The target is a stress-response A/B barrel domain-containing protein.

Target sequence: MSSQIRHIVMWRLRWETPAERAAARLKVKTLFEGLKGRIDGLTHIEVGLDVSDVDYACDVVLLSEFTDSAALQAYATHPEHLRVREELGDMRIGRFQVDYPIQETGT

Starting minibinder sequence: SRARRRRRRARILRLLPAWYERNPGLAPGATSAARRRLSIDELLERFLEATGIDPSSPDAETARHFIEFPD

Predicted starting complex, target first:
Amino acid sequence: MSSQIRHIVMWRLRWETPAERAAARLKVKTLFEGLKGRIDGLTHIEVGLDVSDVDYACDVVLLSEFTDSAALQAYATHPEHLRVREELGDMRIGRFQVDYPIQETGT
Amino acid sequence: SRARRRRRRARILRLLPAWYERNPGLAPGATSAARRRLSIDELLERFLEATGIDPSSPDAETARHFIEFPD
Repeated sequence: MSSQIRHIVMWRLRWETPAERAAARLKVKTLFEGLKGRIDGLTHIEVGLDVSDVDYACDVVLLSEFTDSAALQAYATHPEHLRVREELGDMRIGRFQVDYPIQETGT
Repeated sequence: SRARRRRRRARILRLLPAWYERNPGLAPGATSAARRRLSIDELLERFLEATGIDPSSPDAETARHFIEFPD
């Protein structure tokens, strides 16, 4: 059986000025957090914005949790998620990811 | 133009999920040995071949992006 999955993705975003950086980061946060309650099996979603400003930092982190690996697989092609991807276009230019189990599903 | 880029994104995001449905072992989050052995370039090559998209086209660039950034 599958465990609950925590899906963590860090992105670098396309921007040139500090104002563009702030707008890009907020756009990612707004669009992904707007998925709350719209995708079966997505039990937690938040986007964090970097405050370190070091040159090796990513711009944002997606922290999401799914009831099991099947829910995570379904998320990849979910129409609401695809609408977010379409809206973001080619804004993301770097990616790092970790998926890991956090607890057994109880029900 | 913005309109052309938007239409291109919409087209790719229609074709790519359908291709993953036919090839679930290659989809994001799949744990198959085939998925683990393929680079982004190799996944793209298979997708372009399956869809008939010209590898030098802007559609291929868009497809590469959405394969590389599956979220």

Every structure and binding verdict here is a computed prediction, not a measurement.

## Mutant 1: G29Q/F66E

The binder's loop residue Gly29 has no stable partner, while Phe66, in helix 4, rests against target Arg85 and hydrogen-bonds to it through the backbone. Does G29Q/F66E undermine what the starting design does well?

Prediction: Yes, severely. The model no longer places the binder with confidence, perhaps because a charged side chain cannot replace the ring's packing, though either replacement could contribute. The starting design remains the current lead.

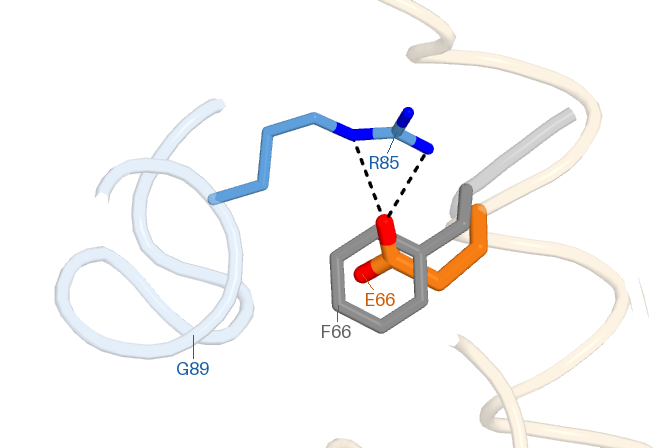
F66E near target Arg85 and Gly89, with the old side chain gray, the new one orange and target residues blue. The close-ups each come from a single predicted structure, whose polar contacts are dashed; the text counts only contacts that most of the models share.

## Mutant 2: R9Y/P17A

In binder helix 1, Arg9 hydrogen-bonds to the backbone of target Glu86 and touches Gly89, while Pro17 meets target Thr77 and Leu82. Does R9Y/P17A sacrifice binding strength?

Prediction: No, strength improves, and this becomes the current lead. Tyr9 lies against target Glu86 and Gly89, and Ala17 keeps the Thr77 contact. Binder Arg6 gains a salt bridge to Glu86 and Ala10 gains packing there, although the binder's tail loses some hydrogen bonds. Together, the replacements may seat helix 1 better.

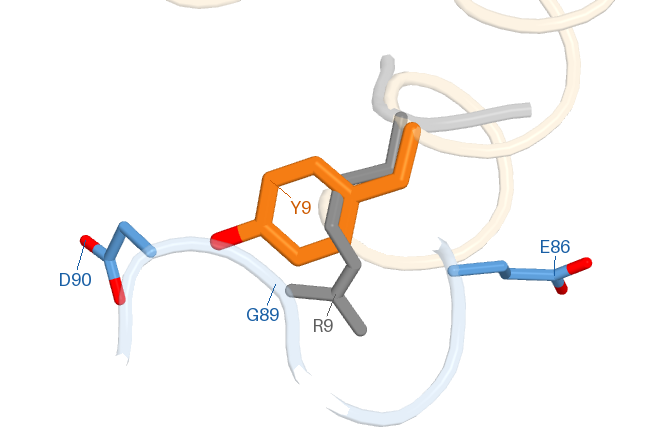
R9Y beside target Glu86, Gly89 and Asp90.

## Mutant 3: Y9L/A17S

Binder Tyr9 covers target Glu86 and Gly89, and Ala17 touches target Thr77. Could Y9L/A17S cost the binder some of its grip?

Prediction: Yes, the grip loosens sharply. Ser17 still meets Thr77, but Leu9 only grazes the tyrosine's partners, and a new salt bridge from binder Arg5 to target Asp90 fails to compensate. Leucine probably lacks the reach and flat face of the ring.

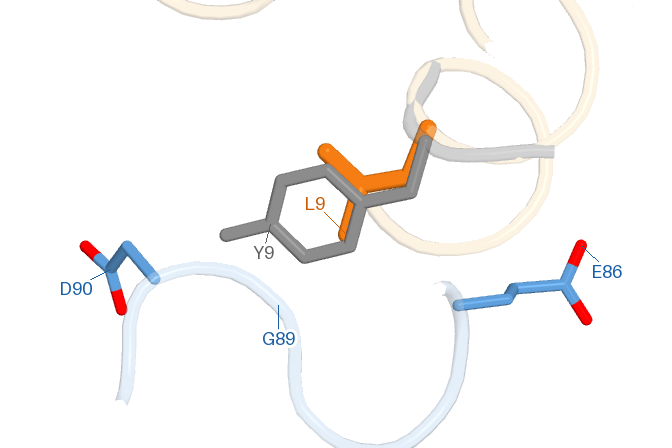
Y9L beside target Glu86, Gly89 and Asp90.

## Mutant 4: H65R/F66Y

In binder helix 4, His65 hydrogen-bonds to the backbone of target Gly89 and touches Asp90, while Phe66 rests on target Arg85 and Gly89. Before H65R/F66Y goes on an order sheet, does it hurt binding?

Prediction: Yes, binding suffers. Tyr66 adds a hydrogen bond to the Arg85 backbone but leaves Gly89. Arg65 bonds to the backbone of target Arg92 and comes close to target Arg14, so repulsion between positive charges is a plausible cost.

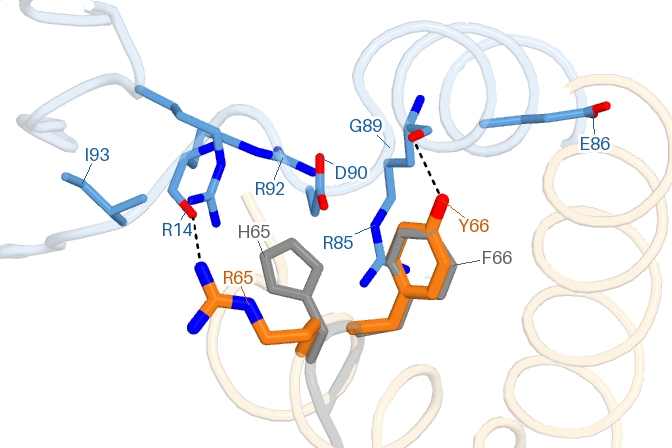
H65R/F66Y among target residues including Arg14, Arg85, Gly89 and Arg92.

## Mutant 5: R6K/Y9L

Binder Arg6 forms salt bridges with target Glu86 and Glu87, a helical turn from where Tyr9 meets Glu86 and Gly89. Does R6K/Y9L undermine the current lead's hold?

Prediction: Yes, it weakens it. Lys6 hardly reaches Glu86, and Leu9 again makes only glancing contact. Lysine keeps the charge but loses the salt bridges, suggesting that arginine's longer reach and forked tip matter, though its share of the loss is unclear.

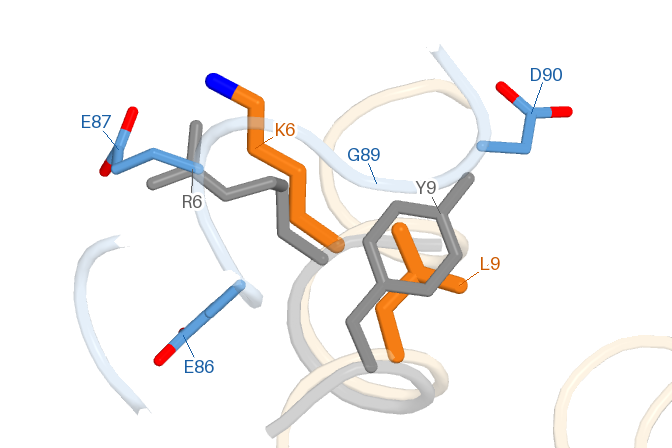
R6K/Y9L beside target Glu86, Glu87, Gly89 and Asp90.

## Mutant 6: Y9I/A34S

Binder Tyr9 spans target Glu86 and Gly89, whereas Ala34, in helix 2, has no lasting contact. Does Y9I/A34S sacrifice binding strength?

Prediction: Yes, strength drops. Ile9 keeps Glu86 but misses Gly89, and Ser34 finds no partner. Binder Arg6 also loses its salt bridge to Glu86, hinting that a branched aliphatic side chain supports this patch less well than tyrosine.

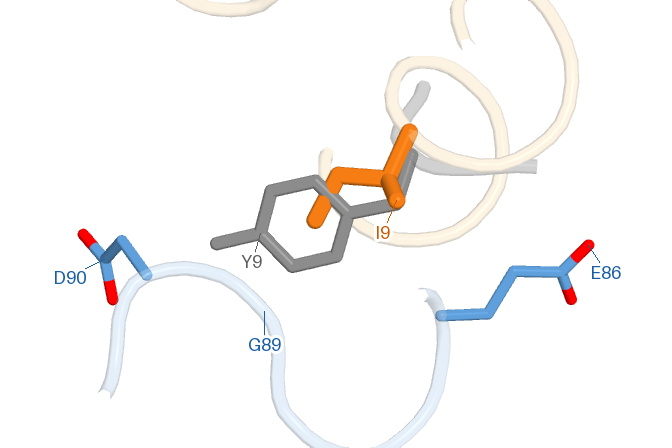
Y9I beside target Glu86, Gly89 and Asp90.

## Mutant 7: E21Y/E68F

Glu21, in binder helix 1, brushes target Thr77, and Glu68, in helix 4, uses its backbone to hydrogen-bond to target Arg95. Could E21Y/E68F cost the binder some grip?

Prediction: No, the grip stays about as before, and the current lead is kept. Tyr21 makes no stable contact, Phe68 preserves the bond to Arg95, and some contacts in the binder's tail shift. A backbone interaction may explain why position 68 tolerates such different chemistry.

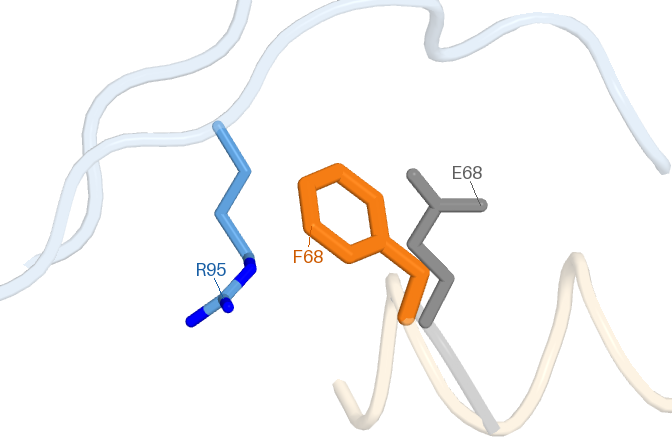
E68F beside target Arg95.

## Mutant 8: F66N/F69M

Binder Phe66 lies on target Arg85 and Gly89. In the binder's tail, Phe69 nestles among target Trp11, Arg92, Ile93, Gly94 and Arg95. Would ordering F66N/F69M mean weaker binding?

Prediction: Yes, binding suffers badly. No reliable bound arrangement emerges. Polar asparagine and flexible methionine probably cannot stand in for the broad, rigid rings, although their separate effects are unknown.

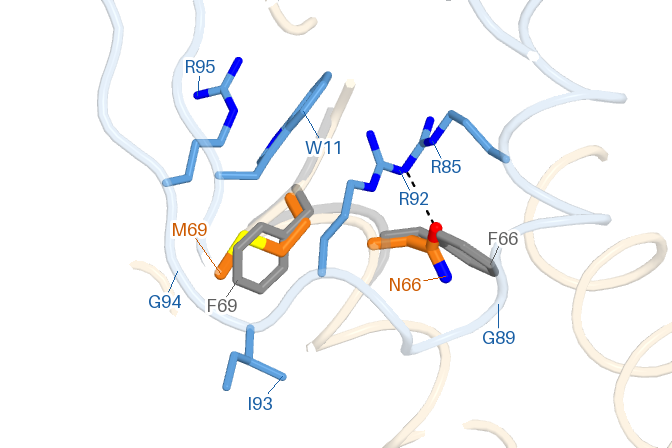
F66N/F69M with target Trp11, Arg85, Gly89 and Arg92 through Arg95.

## Mutant 9: G29F/A33S

Neither the binder's loop residue Gly29 nor Ala33, in helix 2, consistently touches the target. Does G29F/A33S undermine what the current lead does well?

Prediction: No, it builds on it, and both replacements carry forward. Phe29 settles against target His7, Leu72, Tyr75 and Ala76, while Ser33 has no stable partner. Covering this largely nonpolar patch likely outweighs the loss of a backbone hydrogen bond from binder Pro24 to target Gln73.

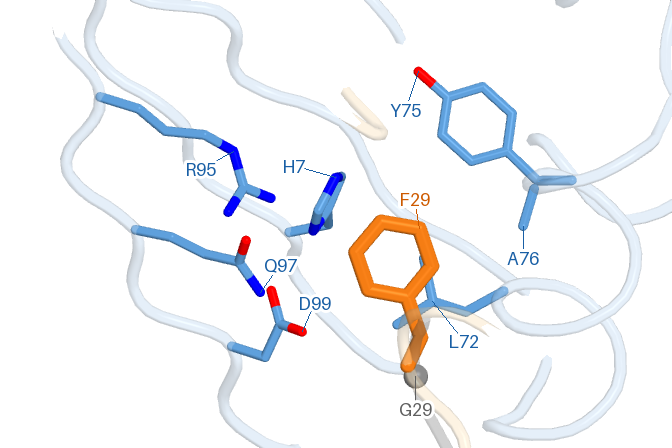
G29F with target residues including His7, Leu72, Tyr75 and Ala76.

## Mutant 10: A10R/P28I

Ala10, in binder helix 1, touches target Glu86, and the binder's loop residue Pro28 rests on target Ala76. Does A10R/P28I sacrifice binding strength?

Prediction: Yes, a great deal of it. Arg10 gains a salt bridge to Glu86, but Ile28 loses hold of Ala76, and binder Tyr20 comes off target Thr77. Proline's rigidity may help shape the loop, or position 10 may need to stay small.

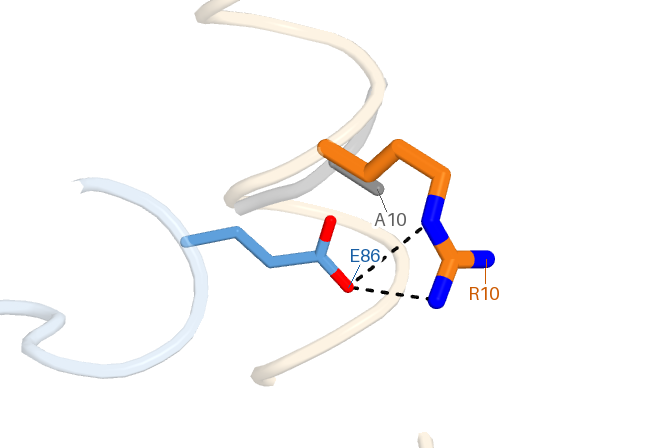
A10R beside target Glu86.

## Mutant 11: A30Y/H65D

The binder's loop residue Ala30 skims target Gln73, while His65 bonds to the backbone of target Gly89 and leans on Asp90. Could A30Y/H65D cost the binder some of its grip?

Prediction: Yes, the grip loosens. Tyr30 reaches target Ser69, but Asp65 loses the hydrogen bond, and binder Phe69 slips off target Trp11. Placing aspartate against the negatively charged Asp90 is probably unfavorable too.

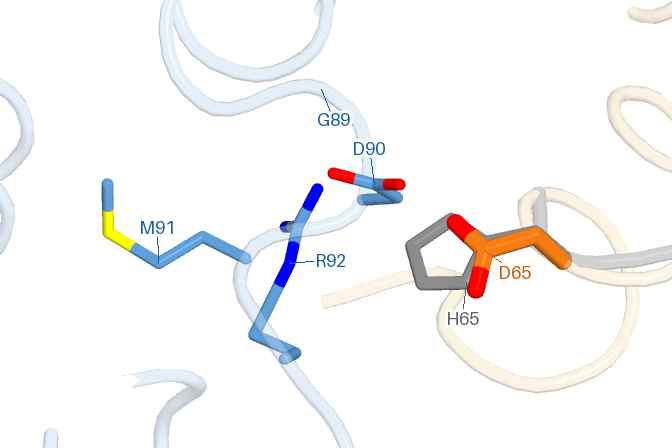
H65D beside target Gly89, Asp90, Met91 and Arg92.

## Mutant 12: P28L/F69S

Binder Pro28 meets target Ala76, and Phe69 fits against target Trp11 and Arg92 through Arg95. Before P28L/F69S goes on an order sheet, does it hurt binding?

Prediction: Yes, binding suffers greatly. Leu28 has no lasting contact, and Ser69 only brushes nearby target arginines. Losing the ring's packing is a likely cause. Binder Tyr20 also leaves target Thr77, as it did when Pro28 became isoleucine, so the proline may matter as well.

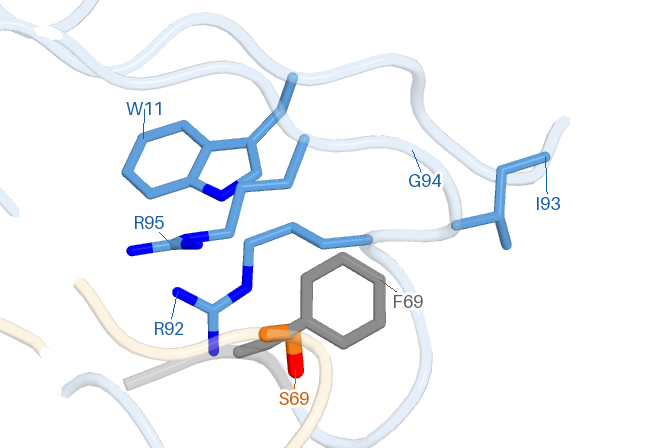
F69S with target Trp11 and Arg92 through Arg95.

## Mutant 13: A18E/F29S

Ala18, in binder helix 1, has no regular partner, while Phe29 covers target His7, Leu72, Tyr75 and Ala76. Does A18E/F29S undermine the current lead's hold?

Prediction: Yes, it undermines it. Glu18 stays unengaged, and Ser29 touches target Gln73 instead of the ring's patch. A small polar side chain seems unable to replace that packing.

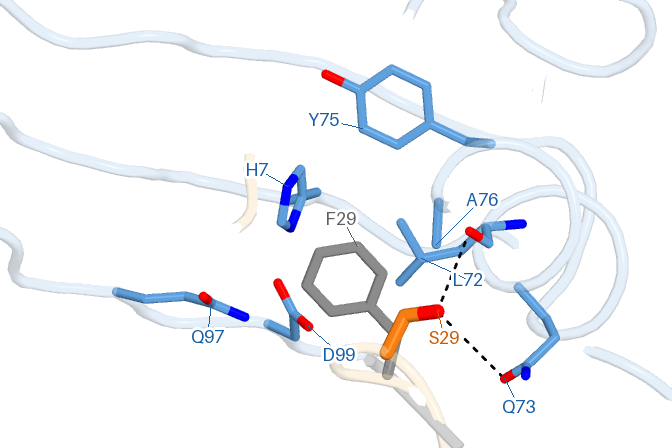
F29S with target residues including His7, Leu72, Gln73, Tyr75 and Ala76.

## Mutant 14: F29G/H65F

Binder Phe29 occupies the patch around target Leu72, and His65 hydrogen-bonds to the backbone of target Gly89. Does F29G/H65F sacrifice binding strength?

Prediction: Yes, strength is lost. Gly29 only grazes target Ser69 and Gln73. Phe65 lies against target Gly89 and Asp90, but its ring cannot supply histidine's hydrogen bond. Both the vacated patch and the missing bond probably contribute.

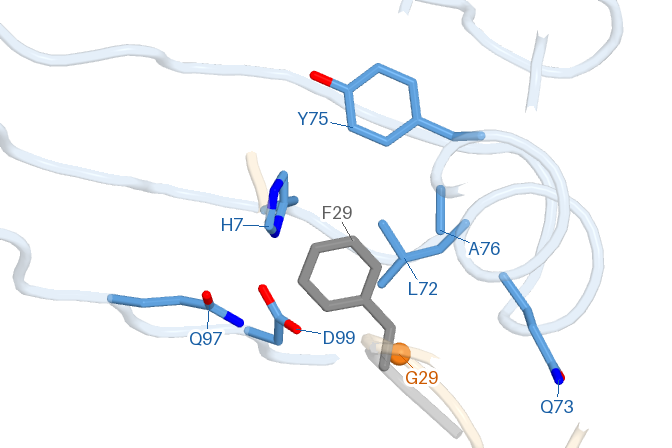
F29G with target residues including His7, Leu72, Gln73, Tyr75 and Ala76.

## Mutant 15: A27G/A30S

In the binder loop carrying Phe29, Ala27 has no stable contact and Ala30 just reaches target Gln73. Could A27G/A30S cost the binder some grip?

Prediction: No, the grip tightens, making this the current lead. Neither new residue adds a contact. Elsewhere, binder Glu21 and Asp71 gain hydrogen bonds to target Thr77 and His81, respectively. Each bond also appears in mutants that fare worse, so the contacts do not readily explain the gain.

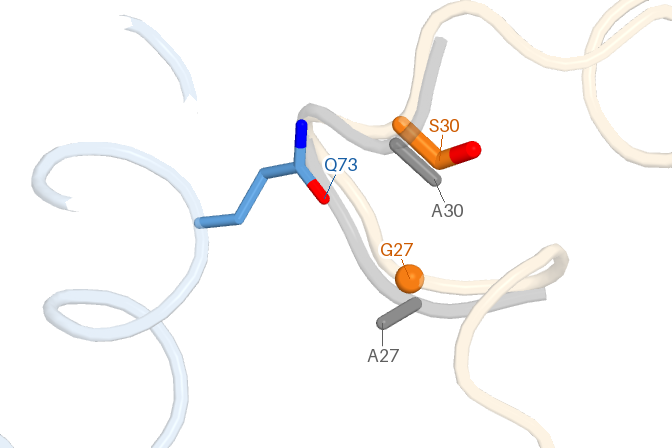
A27G/A30S near target Gln73.

## Mutant 16: H65F/D71F

Binder His65 bonds to target Gly89. The binder's terminal Asp71 forms salt bridges with target Arg85 and Arg92, hydrogen-bonds to His7, Tyr75 and His81, and touches Trp11 and Phe32. Would ordering H65F/D71F mean weaker binding?

Prediction: Yes, far weaker. The model finds no convincing placement for the binder. His65 also becomes phenylalanine in mutant 14 without such a collapse, which points toward Phe71, a bulky, uncharged side chain at a site apparently suited to a small acid.

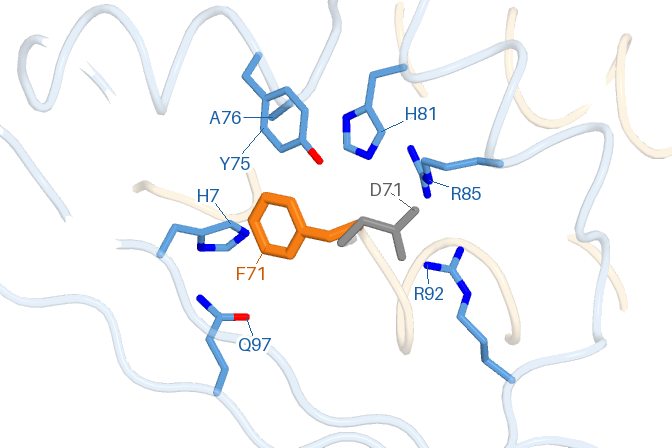
D71F with target residues including His7, Tyr75, His81, Arg85 and Arg92.

## Mutant 17: A10M/F29R

Binder Ala10 sits against target Glu86, and Phe29 against target His7, Leu72, Tyr75 and Ala76. Does A10M/F29R undermine what the current lead does well?

Prediction: Yes, severely. Met10 reaches target Leu82, Arg83 and Glu86. Arg29 touches target Leu72 and Gln73 and forms a salt bridge with Asp99, but abandons the rest of the ring's patch. The new contacts apparently cannot repay that loss, and bulk at position 10 may add to it.

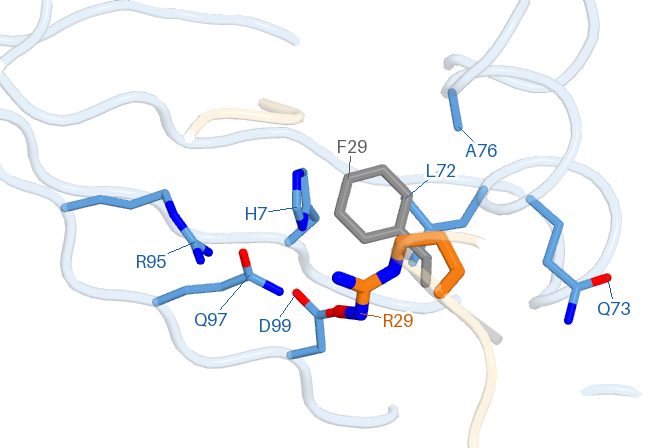
F29R with target residues including His7, Leu72, Gln73, Ala76 and Asp99.

## The resulting design

The best design is mutant 15, which combines R9Y/P17A, G29F/A33S and A27G/A30S. It is predicted to bind far better than the starting design, with a confidently modelled interface.

Final sequence: SRARRRRRYARILRLLAAWYERNPGLGPFSTSSARRRLSIDELLERFLEATGIDPSSPDAETARHFIEFPD

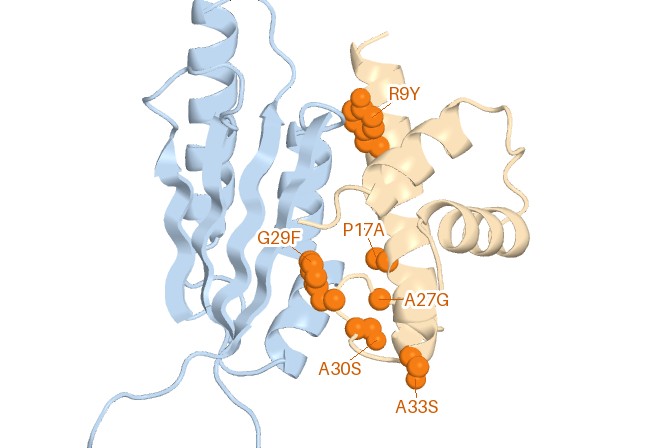
The final complex, with the target pale blue, the binder pale orange and side chains that differ from the start as orange spheres.

## What this target wants

Because the replacements come in pairs, preferences at single positions are inferences. Along binder helix 1, the predictions favor arginine at 6 to pair with target Glu86 and Glu87, tyrosine at 9 to cover Glu86 and Gly89, and alanine at 10 and 17. Binder Leu13 and Tyr20 add packing but are never varied.

In the binder's loop, they favor proline at 28 against target Ala76 and phenylalanine at 29 on the patch formed by target His7, Leu72, Tyr75 and Ala76, with glycine at 27 and serine at 30 alongside.

Toward the binder's C-terminus, they favor histidine at 65 to hydrogen-bond to target Gly89, phenylalanines at 66 and 69 to cover target Arg85 and Arg92 through Arg95, and aspartate at 71 to pair with target Arg85 and Arg92.

The predictions disfavor trading these rings for smaller or charged side chains, replacing binder Pro28 or Asp71, and putting a charge at position 65 near a like charge on the target. In these models, a new salt bridge does not rescue a mutant that gives up established packing.